Client: What chemical problem does this site on endoribonuclease YbeY, from Chloroflexota, pose for a binder?

Consultant: It mixes greasy side chains with charged and polar ones across helices, strands and loops. A binder has to cover the former without stranding the latter away from water. Every structure and effect here is a computer prediction, with no laboratory measurement behind it.

Client: The target sequence is: MTPIYVGAWRVDPVVRDGVARPLPISVRSLGRSIASALDAAGAQKPASVGLILSGDRELATLNEAHLGQRGPTDVLSFPLLPAESFPPHTADADRGPEPVAGAAAGFTGPPGRRIHLGDIVVSVDRAIAQARAGRGGQTGDARWSPADELRLLVTHGALHLCGWDHADAAEEREMRALERRLLAGS

The starting design, a 70-residue minibinder, is: MSELEPYLEEYKKIEKYLPKFDDPEARKKLEKLIEKYVKKVAKDLDLSLPLAWSIVISTLFQMISEAARR

Modelled complex:
Amino acid sequence: MTPIYVGAWRVDPVVRDGVARPLPISVRSLGRSIASALDAAGAQKPASVGLILSGDRELATLNEAHLGQRGPTDVLSFPLLPAESFPPHTADADRGPEPVAGAAAGFTGPPGRRIHLGDIVVSVDRAIAQARAGRGGQTGDARWSPADELRLLVTHGALHLCGWDHADAAEEREMRALERRLLAGS
Amino acid sequence: MSELEPYLEEYKKIEKYLPKFDDPEARKKLEKLIEKYVKKVAKDLDLSLPLAWSIVISTLFQMISEAARR
């Protein structure tokens, strides 16, 4: 598929063969959601992100291949940069990122000027099922559609590429608050 | 049983070589193992090489981080 350019960001979409059509939301719209998350996280630019729209079976397979975790999941992120390459997630986040020196050295991604931050893999069928099962109403004011769920999942995945983690309850709260703010501005 | 246990074993092979990273010959062997594994992941899961690369490298990052905590 054609790359999606949003400012300094390039999103490289792939829709896997088993994904039901039509998609609940365009890949271009998902690309804009990813770009908004990258901006908020202060990622270095210009940069690229892979976006892979897939299904539950493949995500379960990938999740298990990634350190032996089992069971289906709705979104996976495969970051190529360590968390230290991004601004802190706190009040200092507006300082801007430092250049990623030597990020392409060693085992890094493909050569080139544009830094590849990593890839996000999302289960479209899981997103549809979760929206239908009543995940909607997280804001309390609006019906939650499969499109809303997909925007949430790719936003979540993009923040993970930028070093956000939710193993710490405080960081989890901040991450969820940022996700809500980003989705509301879309 | 997971049909992906061979992939987990491949990551364990890579982890075995991590302490030898300073040795130029061990590093060359490690790079070849990673390249071979990336091609295997790409073929087995019908993925592009860039995506397979991201999967393998991000997994290696997590293994290195986990080992450093031990």

The first round is E5S+L45E. What do the binder's Glu5 and Leu45 touch?

Consultant: That is unknown, as the starting design has no reliable placement on the target. With both substitutions, computed binding goes up sharply, and this becomes the reference, the best design so far and the basis for further substitutions. Ser5 hydrogen-bonds to the backbone of target Ala65, while Glu45, in the binder's second helix, packs against and hydrogen-bonds to target His66. These bonds may anchor the binder, but the credit cannot be divided.

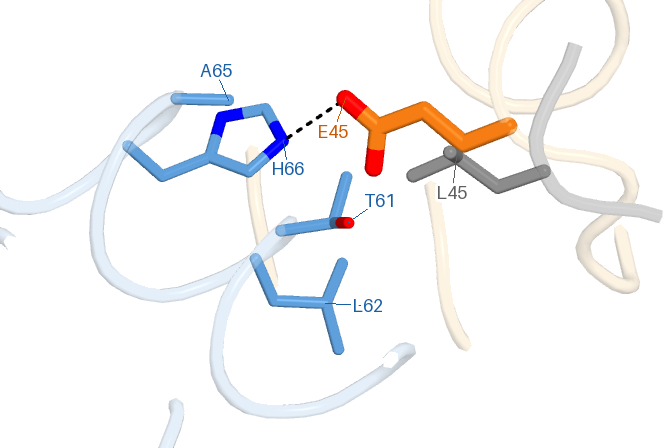
L45E near target Thr61, Leu62, Ala65 and His66, with the old side chain gray, the new one orange and target residues blue. Throughout, dashed lines are the polar contacts of just the one model drawn; the text counts only contacts that most of the models share.

Client: What about S58T, in the binder's third helix?

Consultant: Ser58 rests against target Phe78 and Pro79. Predicted affinity falls steeply, and the binder no longer settles into a credible position. Threonine's extra methyl may be too much for a close fit.

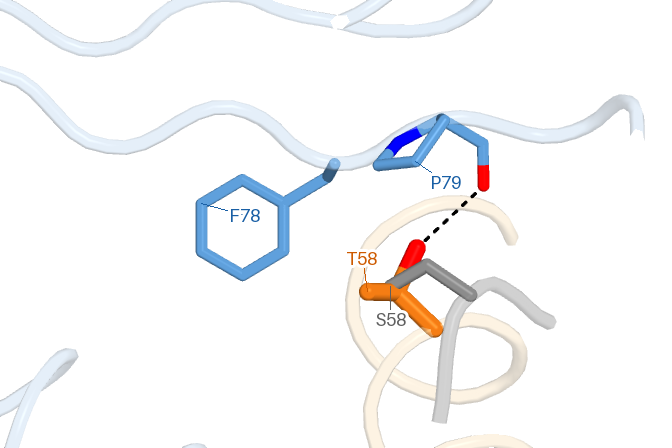
S58T beside target Phe78 and Pro79.

Client: And F61Q, further along that helix?

Consultant: Phe61 lies against target Leu80, Leu81 and Phe107. The variant is predicted to bind far more weakly, with no dependable pose. A polar amide is probably a poor partner for those hydrophobic side chains.

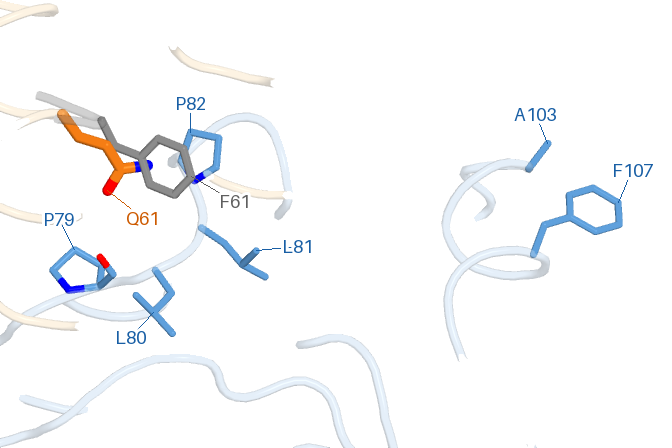
F61Q with target residues including Leu80, Leu81 and Phe107.

Client: How does W53Y fare?

Consultant: Trp53, also in the third helix, covers target Leu80 and Phe107. Tyrosine is expected to reduce affinity greatly, and the docking becomes uncertain. Its smaller, hydroxyl-bearing ring may cover that surface less well.

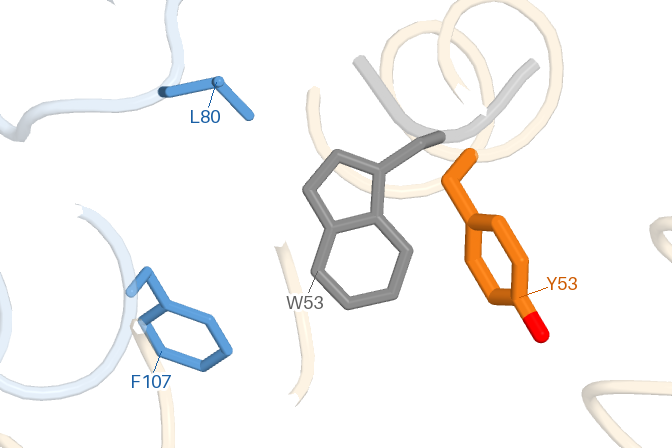
W53Y, laid onto the earlier design's pose, near target Leu80 and Phe107.

Client: Next comes L4W+S54I.

Consultant: Leu4, in the binder's opening loop, grazes target Arg70, and Ser54, in the third helix, packs against and hydrogen-bonds to target Asp119. Computed binding goes down a long way, leaving no trustworthy arrangement. Isoleucine cannot donate that side-chain bond, though the bulky tryptophan could also be responsible.

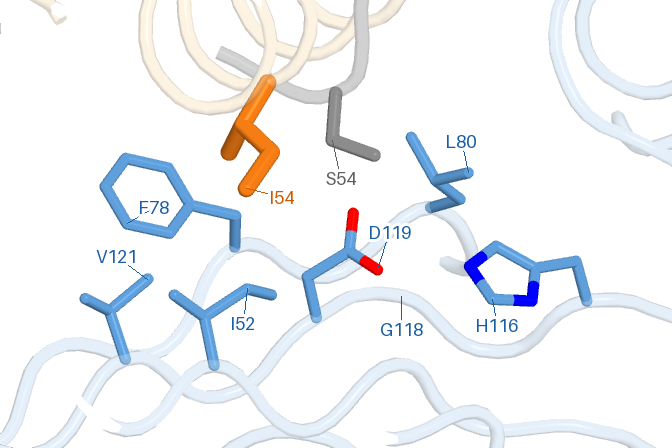
S54I amid target residues including Phe78, Leu80 and Asp119.

Client: What happens with E45Q?

Consultant: Glu45 is the binder residue bonded to target His66. The substitution is predicted to be strongly deleterious, and no convincing pose remains. Glutamine is about the same size and can still hydrogen-bond, so the carboxylate's charge or stronger accepting ability may matter.

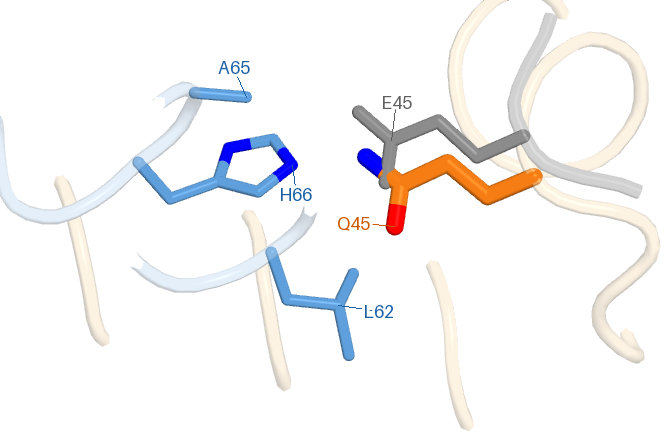
E45Q, laid onto the earlier design's pose, near target Leu62, Ala65 and His66.

Client: And D46N, in the loop just after it?

Consultant: Asp46 hydrogen-bonds through its backbone to target Arg16. Predicted affinity drops markedly, and the placement becomes unreliable. Asparagine has the same backbone, so that bond alone does not explain it. A negative charge may help near the arginine or shape the loop.

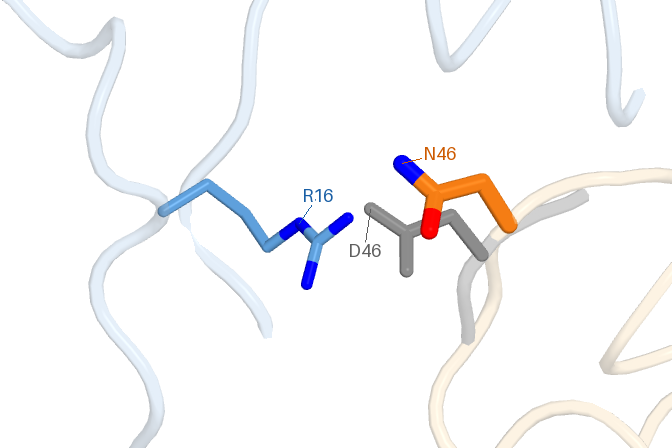
D46N near target Arg16.

Client: What does P6E do?

Consultant: Pro6, in the opening loop, sits against target Ala65. This design is predicted to bind much more weakly and lacks a well-defined pose. Proline plausibly offers a small nonpolar contact and a rigid backbone, both of which glutamate gives up.

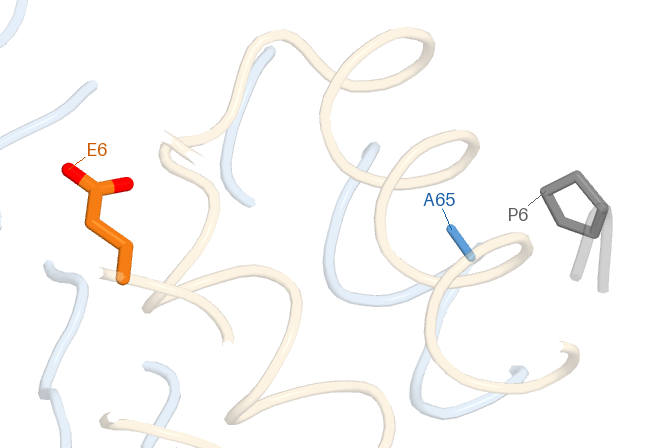
P6E, laid onto the earlier design's pose, beside target Ala65.

Client: How about L51M+F61V, both in the third helix?

Consultant: Leu51 touches target Ile52 and Asp119, and Phe61 meets target Leu80, Leu81 and Phe107. Together the substitutions are expected to reduce affinity severely, with no secure docking. Valine may be too short, or methionine too flexible, but neither appears alone.

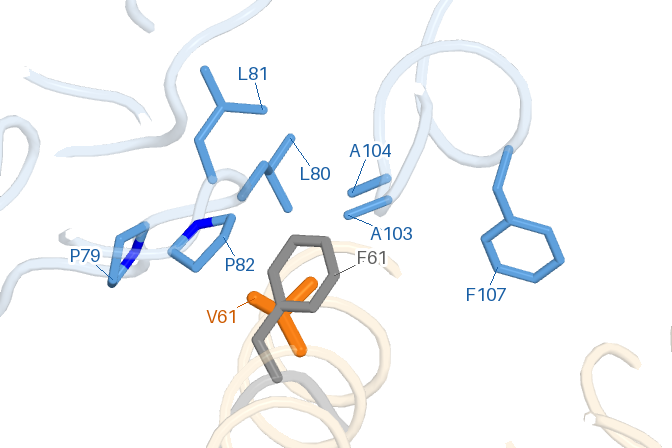
F61V with target residues including Leu80, Leu81 and Phe107.

Client: Then there is E45L+L47E.

Consultant: Glu45 bonds to target His66, while Leu47, in the following loop, brushes target Arg16, Glu58 and Leu62. Computed binding goes down, although a pose survives. Leu45 only skims target Thr61, Leu62 and Ala65. Glu47 forms a salt bridge with Arg16 and packs on Leu62, but sits near the like-charged Glu58.

Binder Leu51 gains target Phe78, while the Ser5 and Asp46 hydrogen bonds and binder Val41's contact with His66 disappear. The salt bridge apparently cannot offset the repulsion and lost contacts.

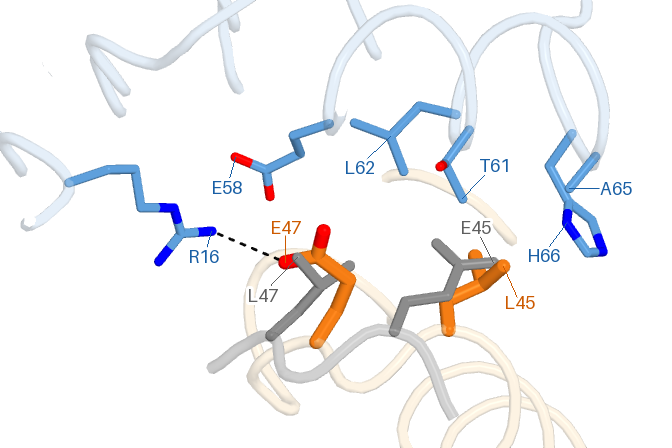
E45L+L47E with target residues including Arg16, Glu58, Leu62 and His66.

Client: What of S5E+E45Q?

Consultant: Binder Ser5 bonds to the backbone of target Ala65, and Glu45 to target His66. Predicted affinity falls heavily, and the binder finds no reliable seat. E45Q did that by itself, so this says little about position 5.

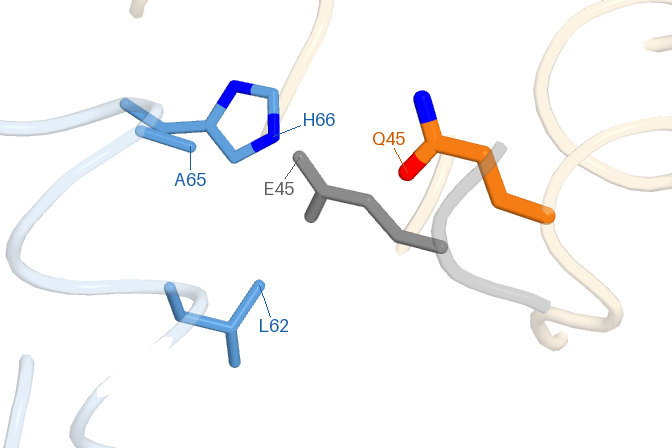
E45Q near target Leu62, Ala65 and His66.

Client: How does F61I turn out?

Consultant: Phe61 still lies on target Leu80, Leu81 and Phe107. With isoleucine, the design is predicted to bind more tightly and becomes the reference. Ile61 packs on Leu80 and Pro82. It may fit that loop better than a flat ring, while staying nonpolar, unlike glutamine, and reaching further than valine.

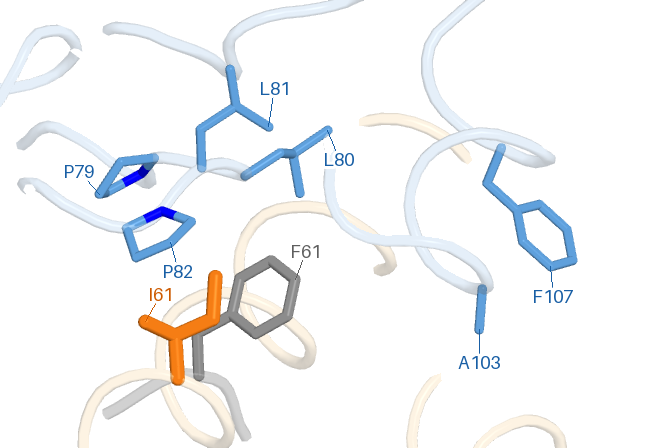
F61I with target residues including Leu80, Leu81, Pro82 and Phe107.

Client: And its neighbor, with L60A?

Consultant: Leu60 makes no lasting contact with the target. The substitution is predicted to be highly deleterious, and the pose becomes doubtful. Interface contacts do not explain this; leucine may support the binder's own fold.

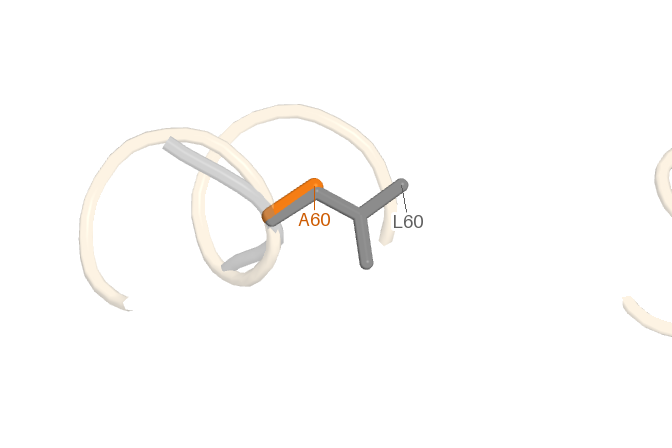
L60A, with no target residue close enough to be drawn.

Client: What about S2L, in the opening loop?

Consultant: Ser2 just brushes target Gly68. Computed binding goes down substantially. Leu2 has no persistent target contact, and losing so light a touch hardly accounts for the effect.

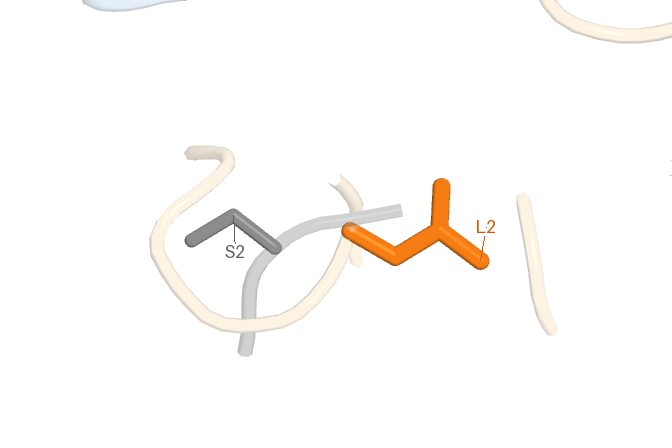
S2L, with the old binder laid onto the new pose and no target residue close enough to be drawn.

Client: What does S58T do with Ile61 in place?

Consultant: Ser58 still rests on target Phe78 and Pro79. Again, predicted affinity falls sharply. Thr58 keeps Phe78 and hydrogen-bonds to the backbone of Pro79, but binder Trp53 loses target Leu80, and Ile61 loses target Pro82. The methyl may shift the helix, costing more packing than the new bond repays.

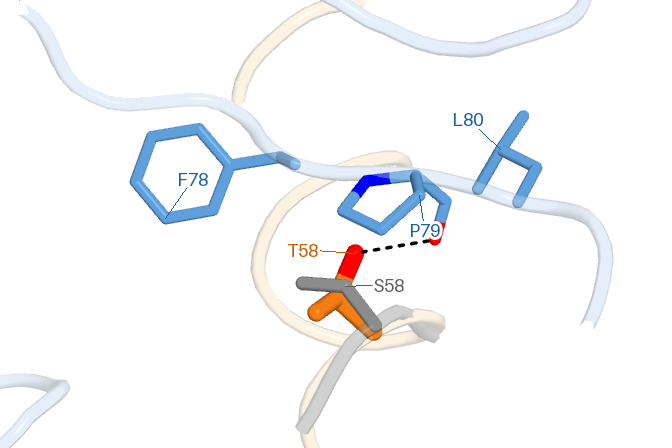
S58T beside target Phe78, Pro79 and Leu80.

Client: And P50Q, near the start of the third helix?

Consultant: Pro50 makes only glancing contact with target Asp119. Glutamine is expected to enhance affinity, and the reference now includes it. Gln50 packs against target His116, probably because its longer, polar side chain reaches a surface that proline cannot.

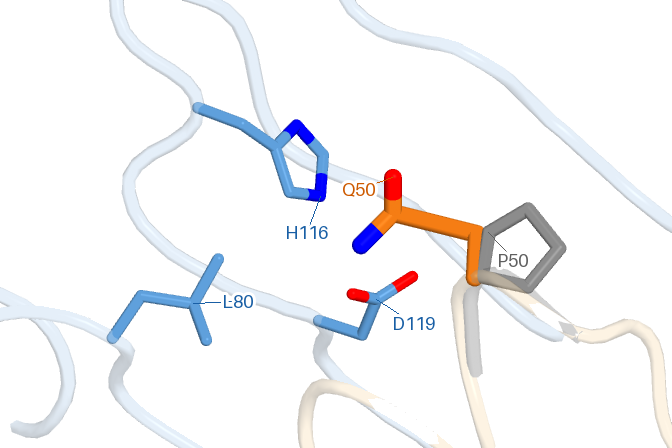
P50Q near target Leu80, His116 and Asp119.

Client: How does W53R fare?

Consultant: Trp53 now packs on target Leu80. The variant is predicted to bind more weakly, so the reference stands. Arg53 scarcely reaches Leu80, and although binder Gln50 gains a hydrogen bond to target Asp119, Ile61 loses its contact with target Leu81. As with tyrosine, the likely cost is losing tryptophan's broad nonpolar face.

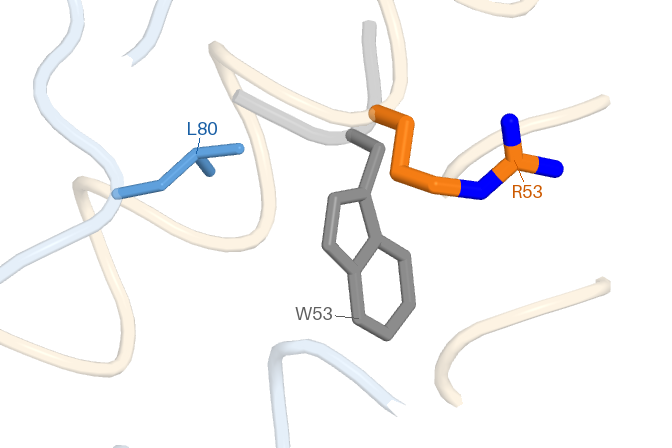
W53R beside target Leu80.

Client: Which design is best overall?

Consultant: The one carrying E5S+L45E+P50Q+F61I. It has a confidently modelled interface and is predicted to bind far more tightly than the start. Its sequence is: MSELSPYLEEYKKIEKYLPKFDDPEARKKLEKLIEKYVKKVAKDEDLSLQLAWSIVISTLIQMISEAARR

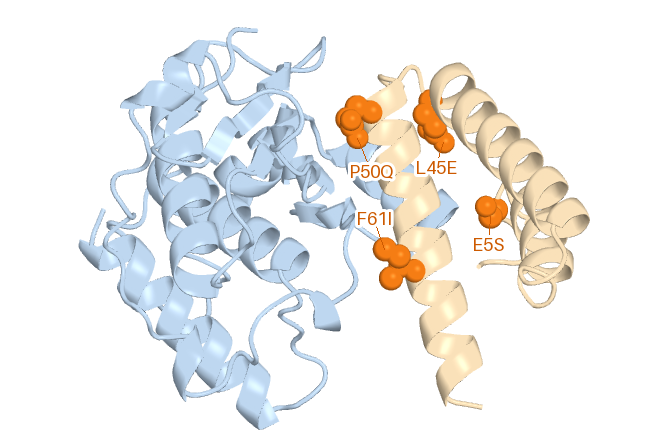
The final complex, with the target pale blue, the binder pale orange and side chains that differ from the start as orange spheres.

Client: So what does this target want from a binder?

Consultant: The predictions favor a helix laid along target Phe78 to Pro82, with a broad tryptophan at binder position 53, a small serine at 58 and a branched, nonpolar isoleucine at 61. Binder Ile55 and Ile57 add packing, though neither is varied. Beside these, Leu51 meets target Ile52, Asp119 and Val121, Ser54 hydrogen-bonds to Asp119, and Gln50 reaches His116.

At target Ala65 and His66, they favor binder Ser5 for a hydrogen bond, with Pro6, Tyr7 and Val41 for packing. Acidic side chains are preferred at binder positions 45 and 46, although Glu45's bond to His66 is not among the final design's contacts.

The predictions argue against amides at 45 and 46, extra bulk at 58, a polar residue at 61, and tyrosine or arginine at 53. They also disfavor trading packing for a single new polar bond, or assuming that residues with little target contact, such as binder Ser2 and Leu60, are free to change.